Designing a minibinder against a dodecin domain-containing protein

The target is a dodecin domain-containing protein from Ignavibacteria bacterium.

Target sequence: MSPTSQFEKKQVVGTSTKSVSDAIESVVKTYNEKNPVYWFEVTEIRGRVTQTGEIEYQVTVNLGQKTK

Starting binder sequence: SEFEAEGDAEEILEALYEKLIEIAEEVGDENFFQFVLNAYSFIEETVNAGAEVVVKIRLEDYSDGKEYVLDIEIKKKKNGKYKAKVRFEEEDSN

Predicted complex (target, then binder):
């Protein structure tokens, strides 16, 4: 029986004090190490000013990963 | 406030940049200004890669107890041009 491709979609949050792009890259890379990430989409970009006056970027990403 | 623009990628990115700078100057928060420019860099890269953007952008500002919200939508039209929409709101985050 030939297998069919199946995907799991999950919502994750990446963080960075450097940039939006770094937050995205970091979280996508982390999840790609577990299973290949086939697509992702950024749905929300949040920021929080830290106690030291730096911005913490927080990105919400929907990831698509193959389950088999 | 609301903003709309149409054009090719370069035109809508220039219009978006101008509008975001206008909002950031009105807010007058240097952290918000930095935040907006960083978000713009992401949007610019995405649009230049030929993709669309639908994203909500939020900053919590401890100094005034407010949350700044930008809803940004950049979509391709049938004729290959882009349409950009921006909505900006301030919210009390108490």

All structures and binding outcomes here are computed predictions, not measurements.

Q: The first design carries I57Y and E60H, both in the binder's second strand. I57 rests against target I45, and E60 shares a backbone hydrogen bond with target G47. Briefly, what do these mutations do to predicted binding?

A: They impair it, and the starting sequence remains the current lead. No reliable bound arrangement emerges, so contacts cannot explain the loss or show which mutation causes it.

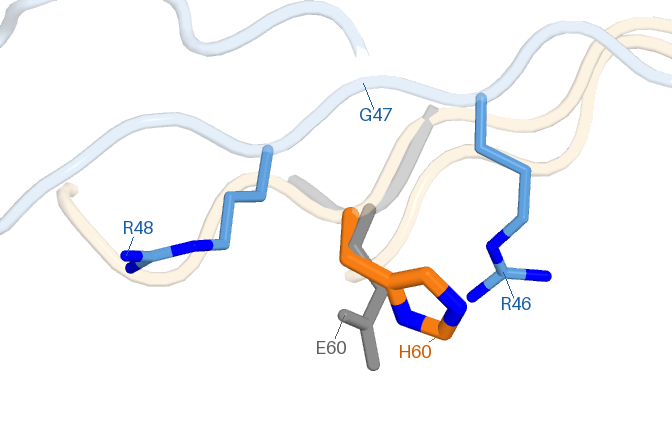
Binder mutation E60H near target R46, G47 and R48, with the old side chain in gray, the new one in orange and target residues in blue. The close-ups each come from a single predicted structure, whose polar contacts are dashed; the text follows the consensus of the predictions, so the two can differ.

Q: Binder N38, in the second helix, touches target S19, V20 and Y57 and hydrogen-bonds to the backbone of V20. Binder E60 pairs with the backbone of target G47. What is the verdict on N38L with E60Y?

A: Highly detrimental in the prediction, and the binder cannot be placed with confidence. Leucine has no side-chain group for hydrogen bonding, which may matter, but E60Y could also be responsible.

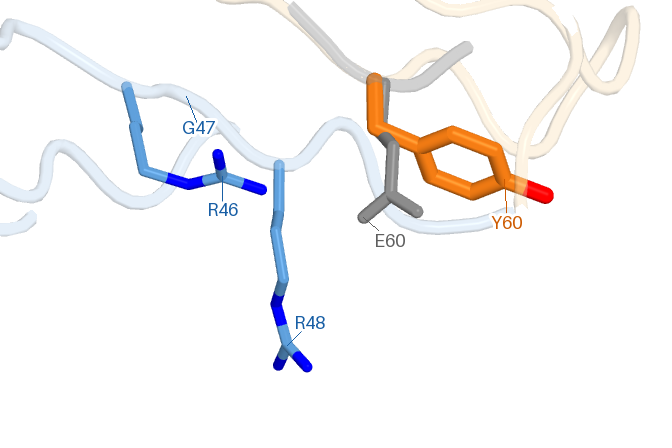
Binder mutation E60Y beside target R46, G47 and R48.

Q: In the binder's second strand, L59 lies against target G47 and V49. Which label fits L59F: beneficial, detrimental or neutral?

A: Beneficial for predicted binding, and this design becomes the current lead. F59 contacts target G47 and I55. Elsewhere, binder E67 gains a salt bridge with target R46, while binder Y62 eases away from target R48. Glycine has no side chain, so the larger ring plausibly fills the space over G47 and reaches the hydrophobic surface beyond.

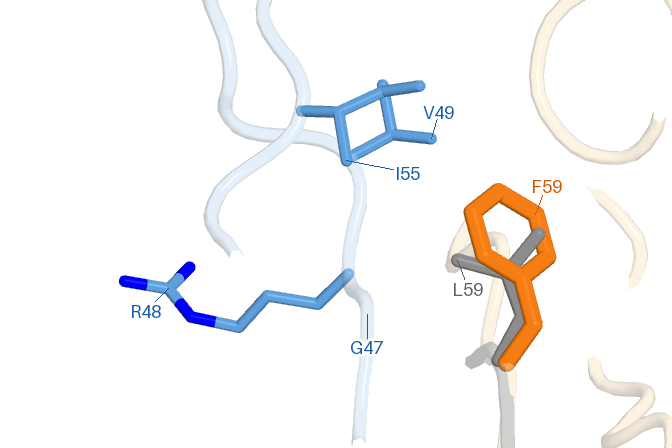
Binder mutation L59F with target G47, R48, V49 and I55.

Q: On the binder's second helix, N31 touches target V49 and I55, while F42 meets target V20, I24, V42 and I45. Does predicted binding rise after N31I and F42Y?

A: No, it stays about flat, and neither mutation is kept. Both new side chains retain the old partners, and binder E60 gains a salt bridge with target R46. Tyrosine preserves the aromatic ring, which may be why this hydrophobic patch appears to tolerate it.

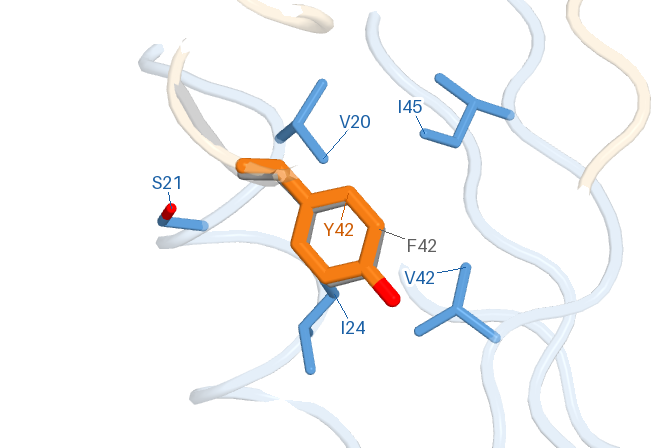
Binder mutation F42Y among target V20, S21, I24, V42 and I45.

Q: Binder N31 contacts target V49 and I55, and A39, on the same helix, only grazes target V20. Is modelled binding worse or better with N31L and A39V?

A: Better, and both mutations join the current lead. L31 keeps the same partners, and V39 lightly brushes target V20 and I45. Binder F35 now reaches target I55, while binder R58 loses its salt bridge with target E44. The helix may fit the hydrophobic surface more snugly, though this design alone cannot divide the credit.

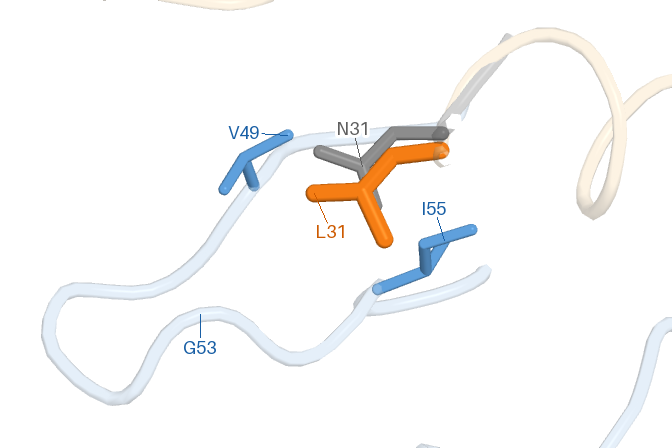
Binder mutation N31L near target V49, G53 and I55.

Q: In the current lead, binder E60 makes backbone hydrogen bonds with target G47 and V49. Is E60D deleterious to predicted binding?

A: No, it is about neutral, and it is not carried forward. D60 keeps those bonds and adds a salt bridge with target R46. Backbone pairing is probably what matters here, and the shorter acid can still supply it.

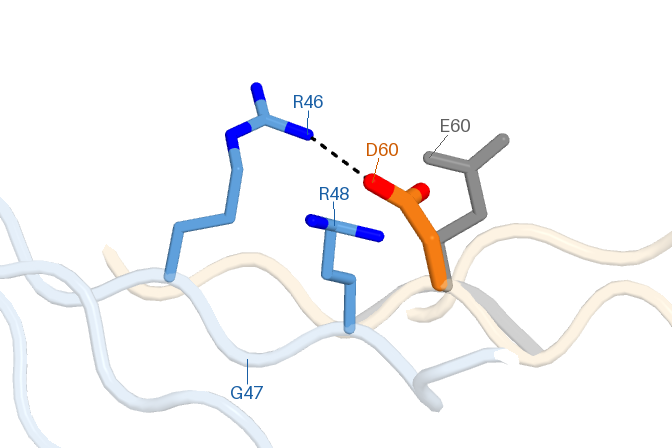
Binder mutation E60D alongside target R46, G47 and R48.

Q: Binder N38 touches target S19 and Y57 and hydrogen-bonds to the backbone of target V20. On the binder's strand, R58 pairs with the backbone of target I45 and G47 and leans on target R46. In short, how do N38L and R58Y affect binding?

A: They are predicted to impair it severely. L38 still touches S19 and Y57 but loses the hydrogen bond. Y58 keeps the arginine's contacts and adds target E44. Both designs containing N38L fare very poorly, suggesting a cost to leaving the V20 backbone without its polar partner, although neither tests that mutation alone.

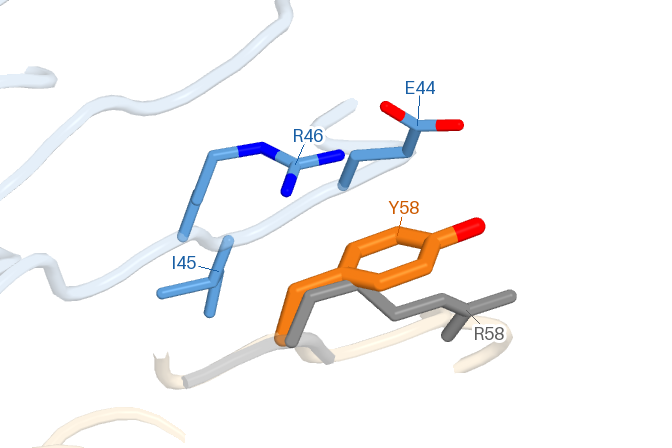
Binder mutation R58Y next to target E44, I45 and R46.

Q: From the binder's helix, F35 spans target I45, R46, G47, I55 and Y57. From its strand, K56 pairs with the backbone of target T43 and I45. Your verdict on F35Y with K56H?

A: Strongly detrimental to computed binding. Y35 gains a hydrogen bond to the backbone of target R46 but leaves I45. H56 pairs only with I45, and binder V55 also loses touch with target T43. The hydroxyl may push the ring out of place, or this end of the strand pairing may fray. The new hydrogen bond does not rescue the design.

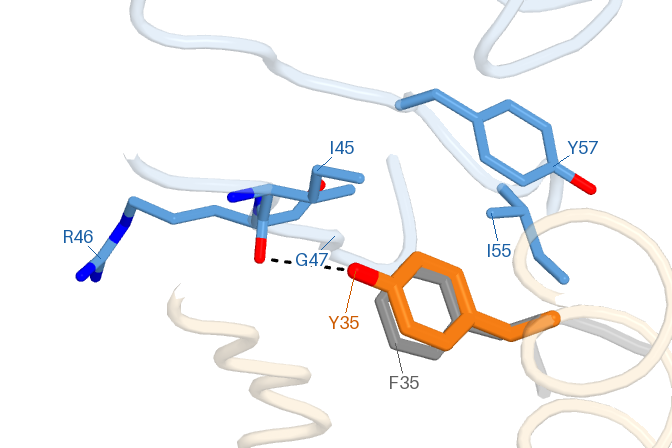
Binder mutation F35Y with target I45, R46, G47, I55 and Y57.

Q: Binder N38 bonds to the backbone of target V20 and contacts target S19 and Y57. Y62, in a binder loop, just skims target R48 and V49. Would you label N38S with Y62Q beneficial, detrimental or neutral?

A: Beneficial, by prediction, and the current lead takes both. S38 keeps the V20 hydrogen bond and the Y57 contact, while Q62 has no consistent contact with the target. Serine may offer the same polar link with less crowding, but a contribution from the loop mutation cannot be excluded.

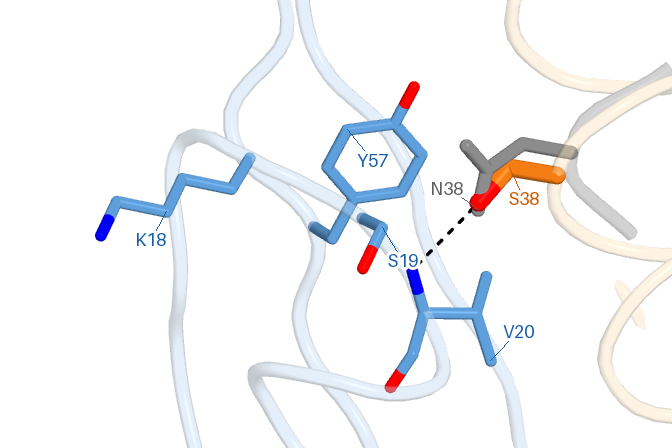
Binder mutation N38S near target K18, S19, V20 and Y57.

Q: Binder L31 sits against target V49 and I55, and binder K56 pairs with the backbone of target T43 and I45. Should we expect worse or better binding with L31V and K56V?

A: Worse, the prediction says. V56 preserves the pairing, but V31 reaches only I55. Binder E60 and D61 also lose their contacts with target V49, and binder F59 leaves target I55, although binder R58 regains its salt bridge with target E44. The shorter residue at 31 may loosen this end of the interface, but K56V could share the blame.

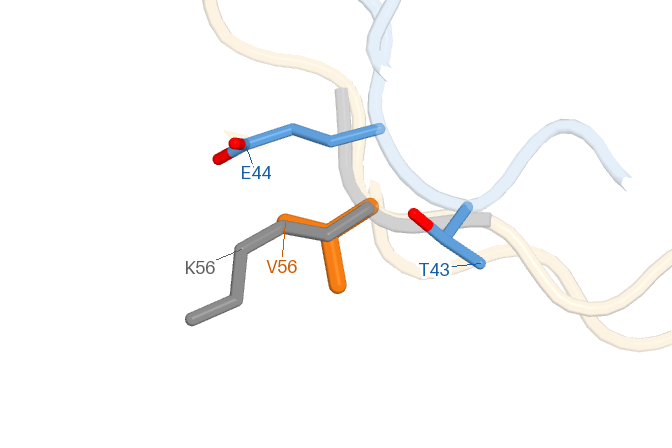
Binder mutation K56V beside target T43 and E44.

Q: Binder F35 covers target I45, R46, G47, I55 and Y57, while binder F42 covers target V20, I24, V42 and I45. Is the combination of F35M and F42Y deleterious?

A: Yes, it is deleterious to modelled binding. M35 loses I55, whereas Y42 keeps its partners. Binder E60 and D61 let go of target V49, while binder S38 settles against target V20 and binder R58 forms a salt bridge with target E44. Since F42Y appears in an earlier neutral pair, losing the flat ring at 35 is the likelier cause.

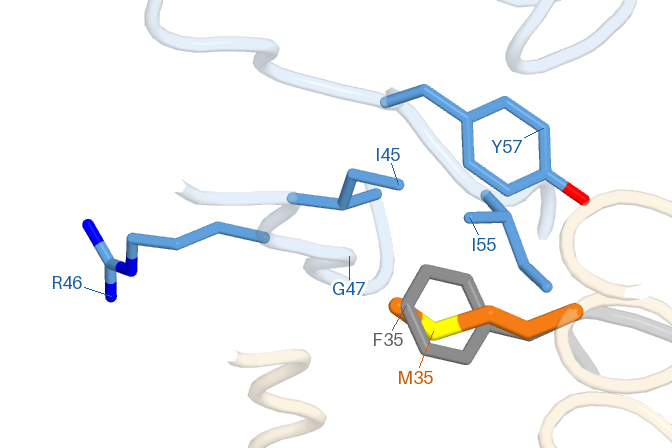
Binder mutation F35M among target I45, R46, G47, I55 and Y57.

Q: Binder F42 nestles against target V20, I24, V42 and I45, and binder F59 now contacts target G47, V49 and I55. Briefly, what do F42M and F59L do to predicted binding?

A: They impair it greatly, leaving no dependable complex to inspect. F59L undoes an earlier gain, and F42M trades a rigid ring for a flexible chain. Weakening two hydrophobic anchors at once is a plausible explanation.

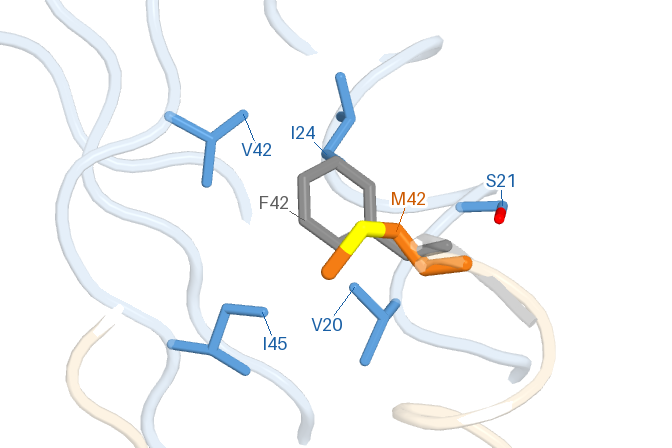
Binder mutation F42M with target V20, S21, I24, V42 and I45.

Q: E60D returns, now in a binder carrying S38 and Q62. Binder E60 still pairs with the backbone of target G47 and V49. Does computed binding rise after this mutation?

A: No, it stays roughly flat, so E60 remains. D60 keeps the G47 bond, loses the V49 bond and touches target R48. Different contacts give the same outcome as before, suggesting that the length of this acidic side chain matters little.

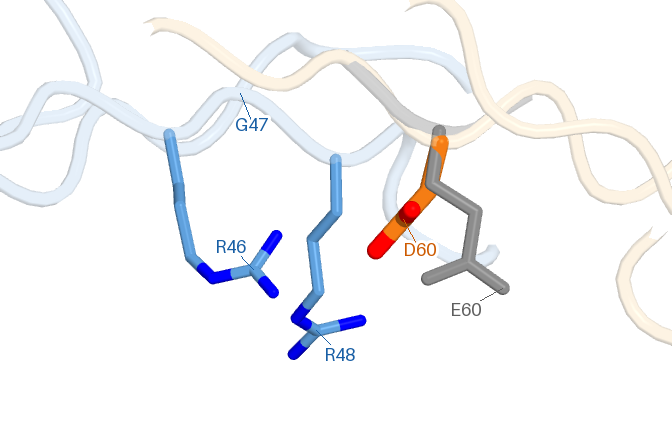
Binder mutation E60D near target R46, G47 and R48.

Q: Binder L31 contacts target V49 and I55, and L31N restores the starting residue. Is predicted binding worse or better with this mutation?

A: Neither; it is essentially unchanged, and the current lead keeps L31. N31 touches the same target residues, so reach may matter more here than hydrophobicity. This also hints that A39V drives the earlier gain from N31L with A39V, although the binder has changed elsewhere since then.

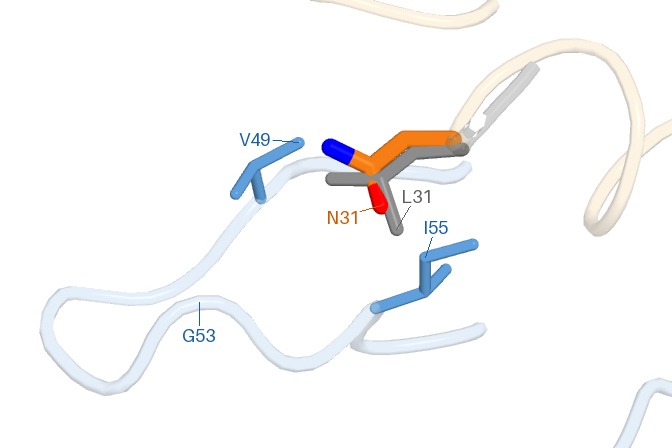
Binder mutation L31N beside target V49, G53 and I55.

Q: Binder V39 makes only glancing contact with target V20 and I45, and binder I57 rests on that same I45. Are V39M and I57F together deleterious?

A: Yes, they are predicted to be severely deleterious. M39 has no lasting target contact, while F57 still meets I45. Binder S38 switches its hydrogen bond from the backbone of target V20 to target Y57. Binder V55 loses target T43, and binder K56 and R58 gain contacts with target E44. The added bulk may crowd the space between the binder's helix and strand, shifting both.

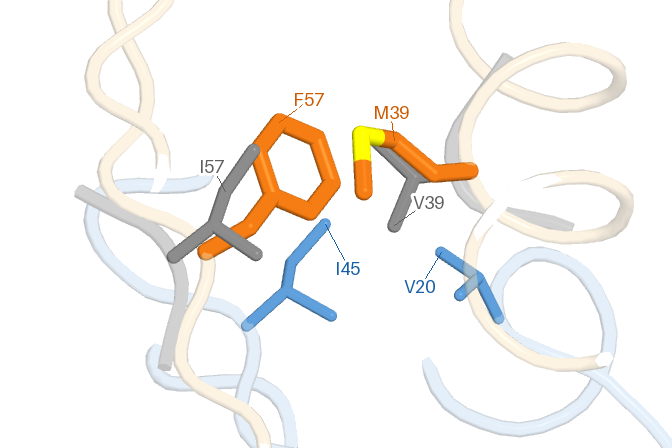
Binder mutations I57F and V39M with target V20 and I45.

Q: On the binder's helix, Q34 lies against target I55. What is the verdict on Q34K?

A: Neutral for predicted binding, and Q34 stays. K34 also contacts I55. Both side chains have a hydrocarbon stem, which probably makes the contact while the polar or charged tip remains in water.

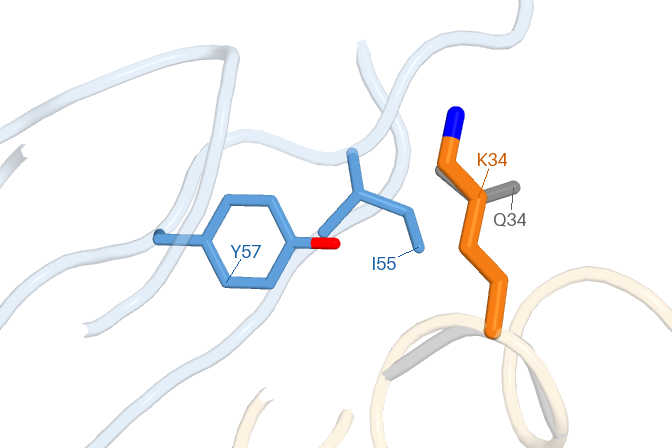
Binder mutation Q34K near target I55 and Y57.

Q: Binder Q34 touches target I55. Binder R58 lies along target R46 and pairs with the backbone of target I45 and G47. Which label suits Q34Y with R58L: beneficial, detrimental or neutral?

A: Detrimental to modelled binding. Y34 only brushes target I55 and Y57, while L58 keeps the arginine's contacts and adds target E44. The ring may fit less well than a flexible chain, or leucine may be a poor neighbour for the charged E44 and R46. This design does not separate the two.

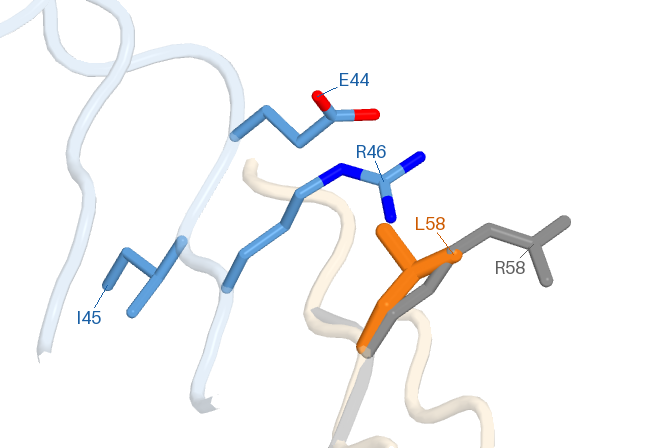
Binder mutation R58L alongside target E44, I45 and R46.

Q: Binder F42 contacts target V20, I24, V42 and I45. Does predicted binding rise after F42A?

A: No, it falls sharply, and F42 is retained. A42 reaches only V20. With no accompanying mutation, the loss belongs to this position, most likely because a methyl group cannot cover the hydrophobic patch that the ring occupies.

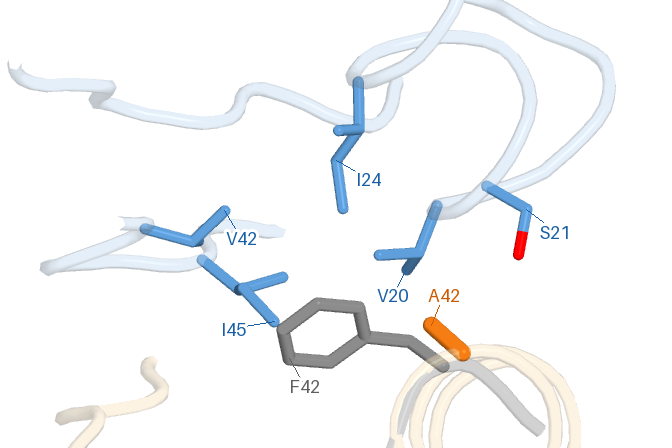
Binder mutation F42A among target V20, S21, I24, V42 and I45.

The best design overall carries N31L, N38S, A39V, L59F and Y62Q. It is predicted to bind far better than the starting design, with a confidently modelled interface.

Final binder sequence: SEFEAEGDAEEILEALYEKLIEIAEEVGDELFFQFVLSVYSFIEETVNAGAEVVVKIRFEDQSDGKEYVLDIEIKKKKNGKYKAKVRFEEEDSN

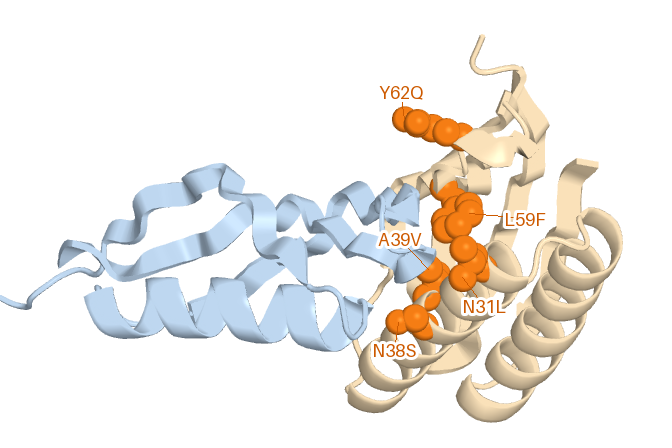
The whole final complex, with the target in pale blue, the binder in pale orange and side chains that differ from the start as orange spheres.

So what does this target want from a binder? The predictions favor a strand that pairs with the target's backbone from T43 to V49, through binder positions 56, 58 and 60, with binder V55 and I57 against target I45. They also favor three phenylalanines on the binder: F42 on the patch of target V20, I24, V42 and I45, and F35 and F59 over target G47 and I55. Single mutations support the rings at 42 and 59, while the case for F35 rests on paired mutations. Tyrosine appears tolerable at 42 but doubtful at 35.

Around these anchors, the favored binder has a small polar residue at 38 that hydrogen-bonds to the backbone of target V20, and a compact valine at 39. There is latitude at the binder's edges: leucine or asparagine at 31, glutamine or lysine at 34, and either acid at 60. Added salt bridges to target E44 or R46 bring no consistent predicted gain.

The predictions argue most directly against shrinking binder F42 to alanine. With less certainty, since the mutations come in pairs, they also argue against leucine at 38, aromatic residues at 57 or 60, extra bulk at 39, and replacing the binder's K56 with histidine or valine or its R58 with tyrosine or leucine.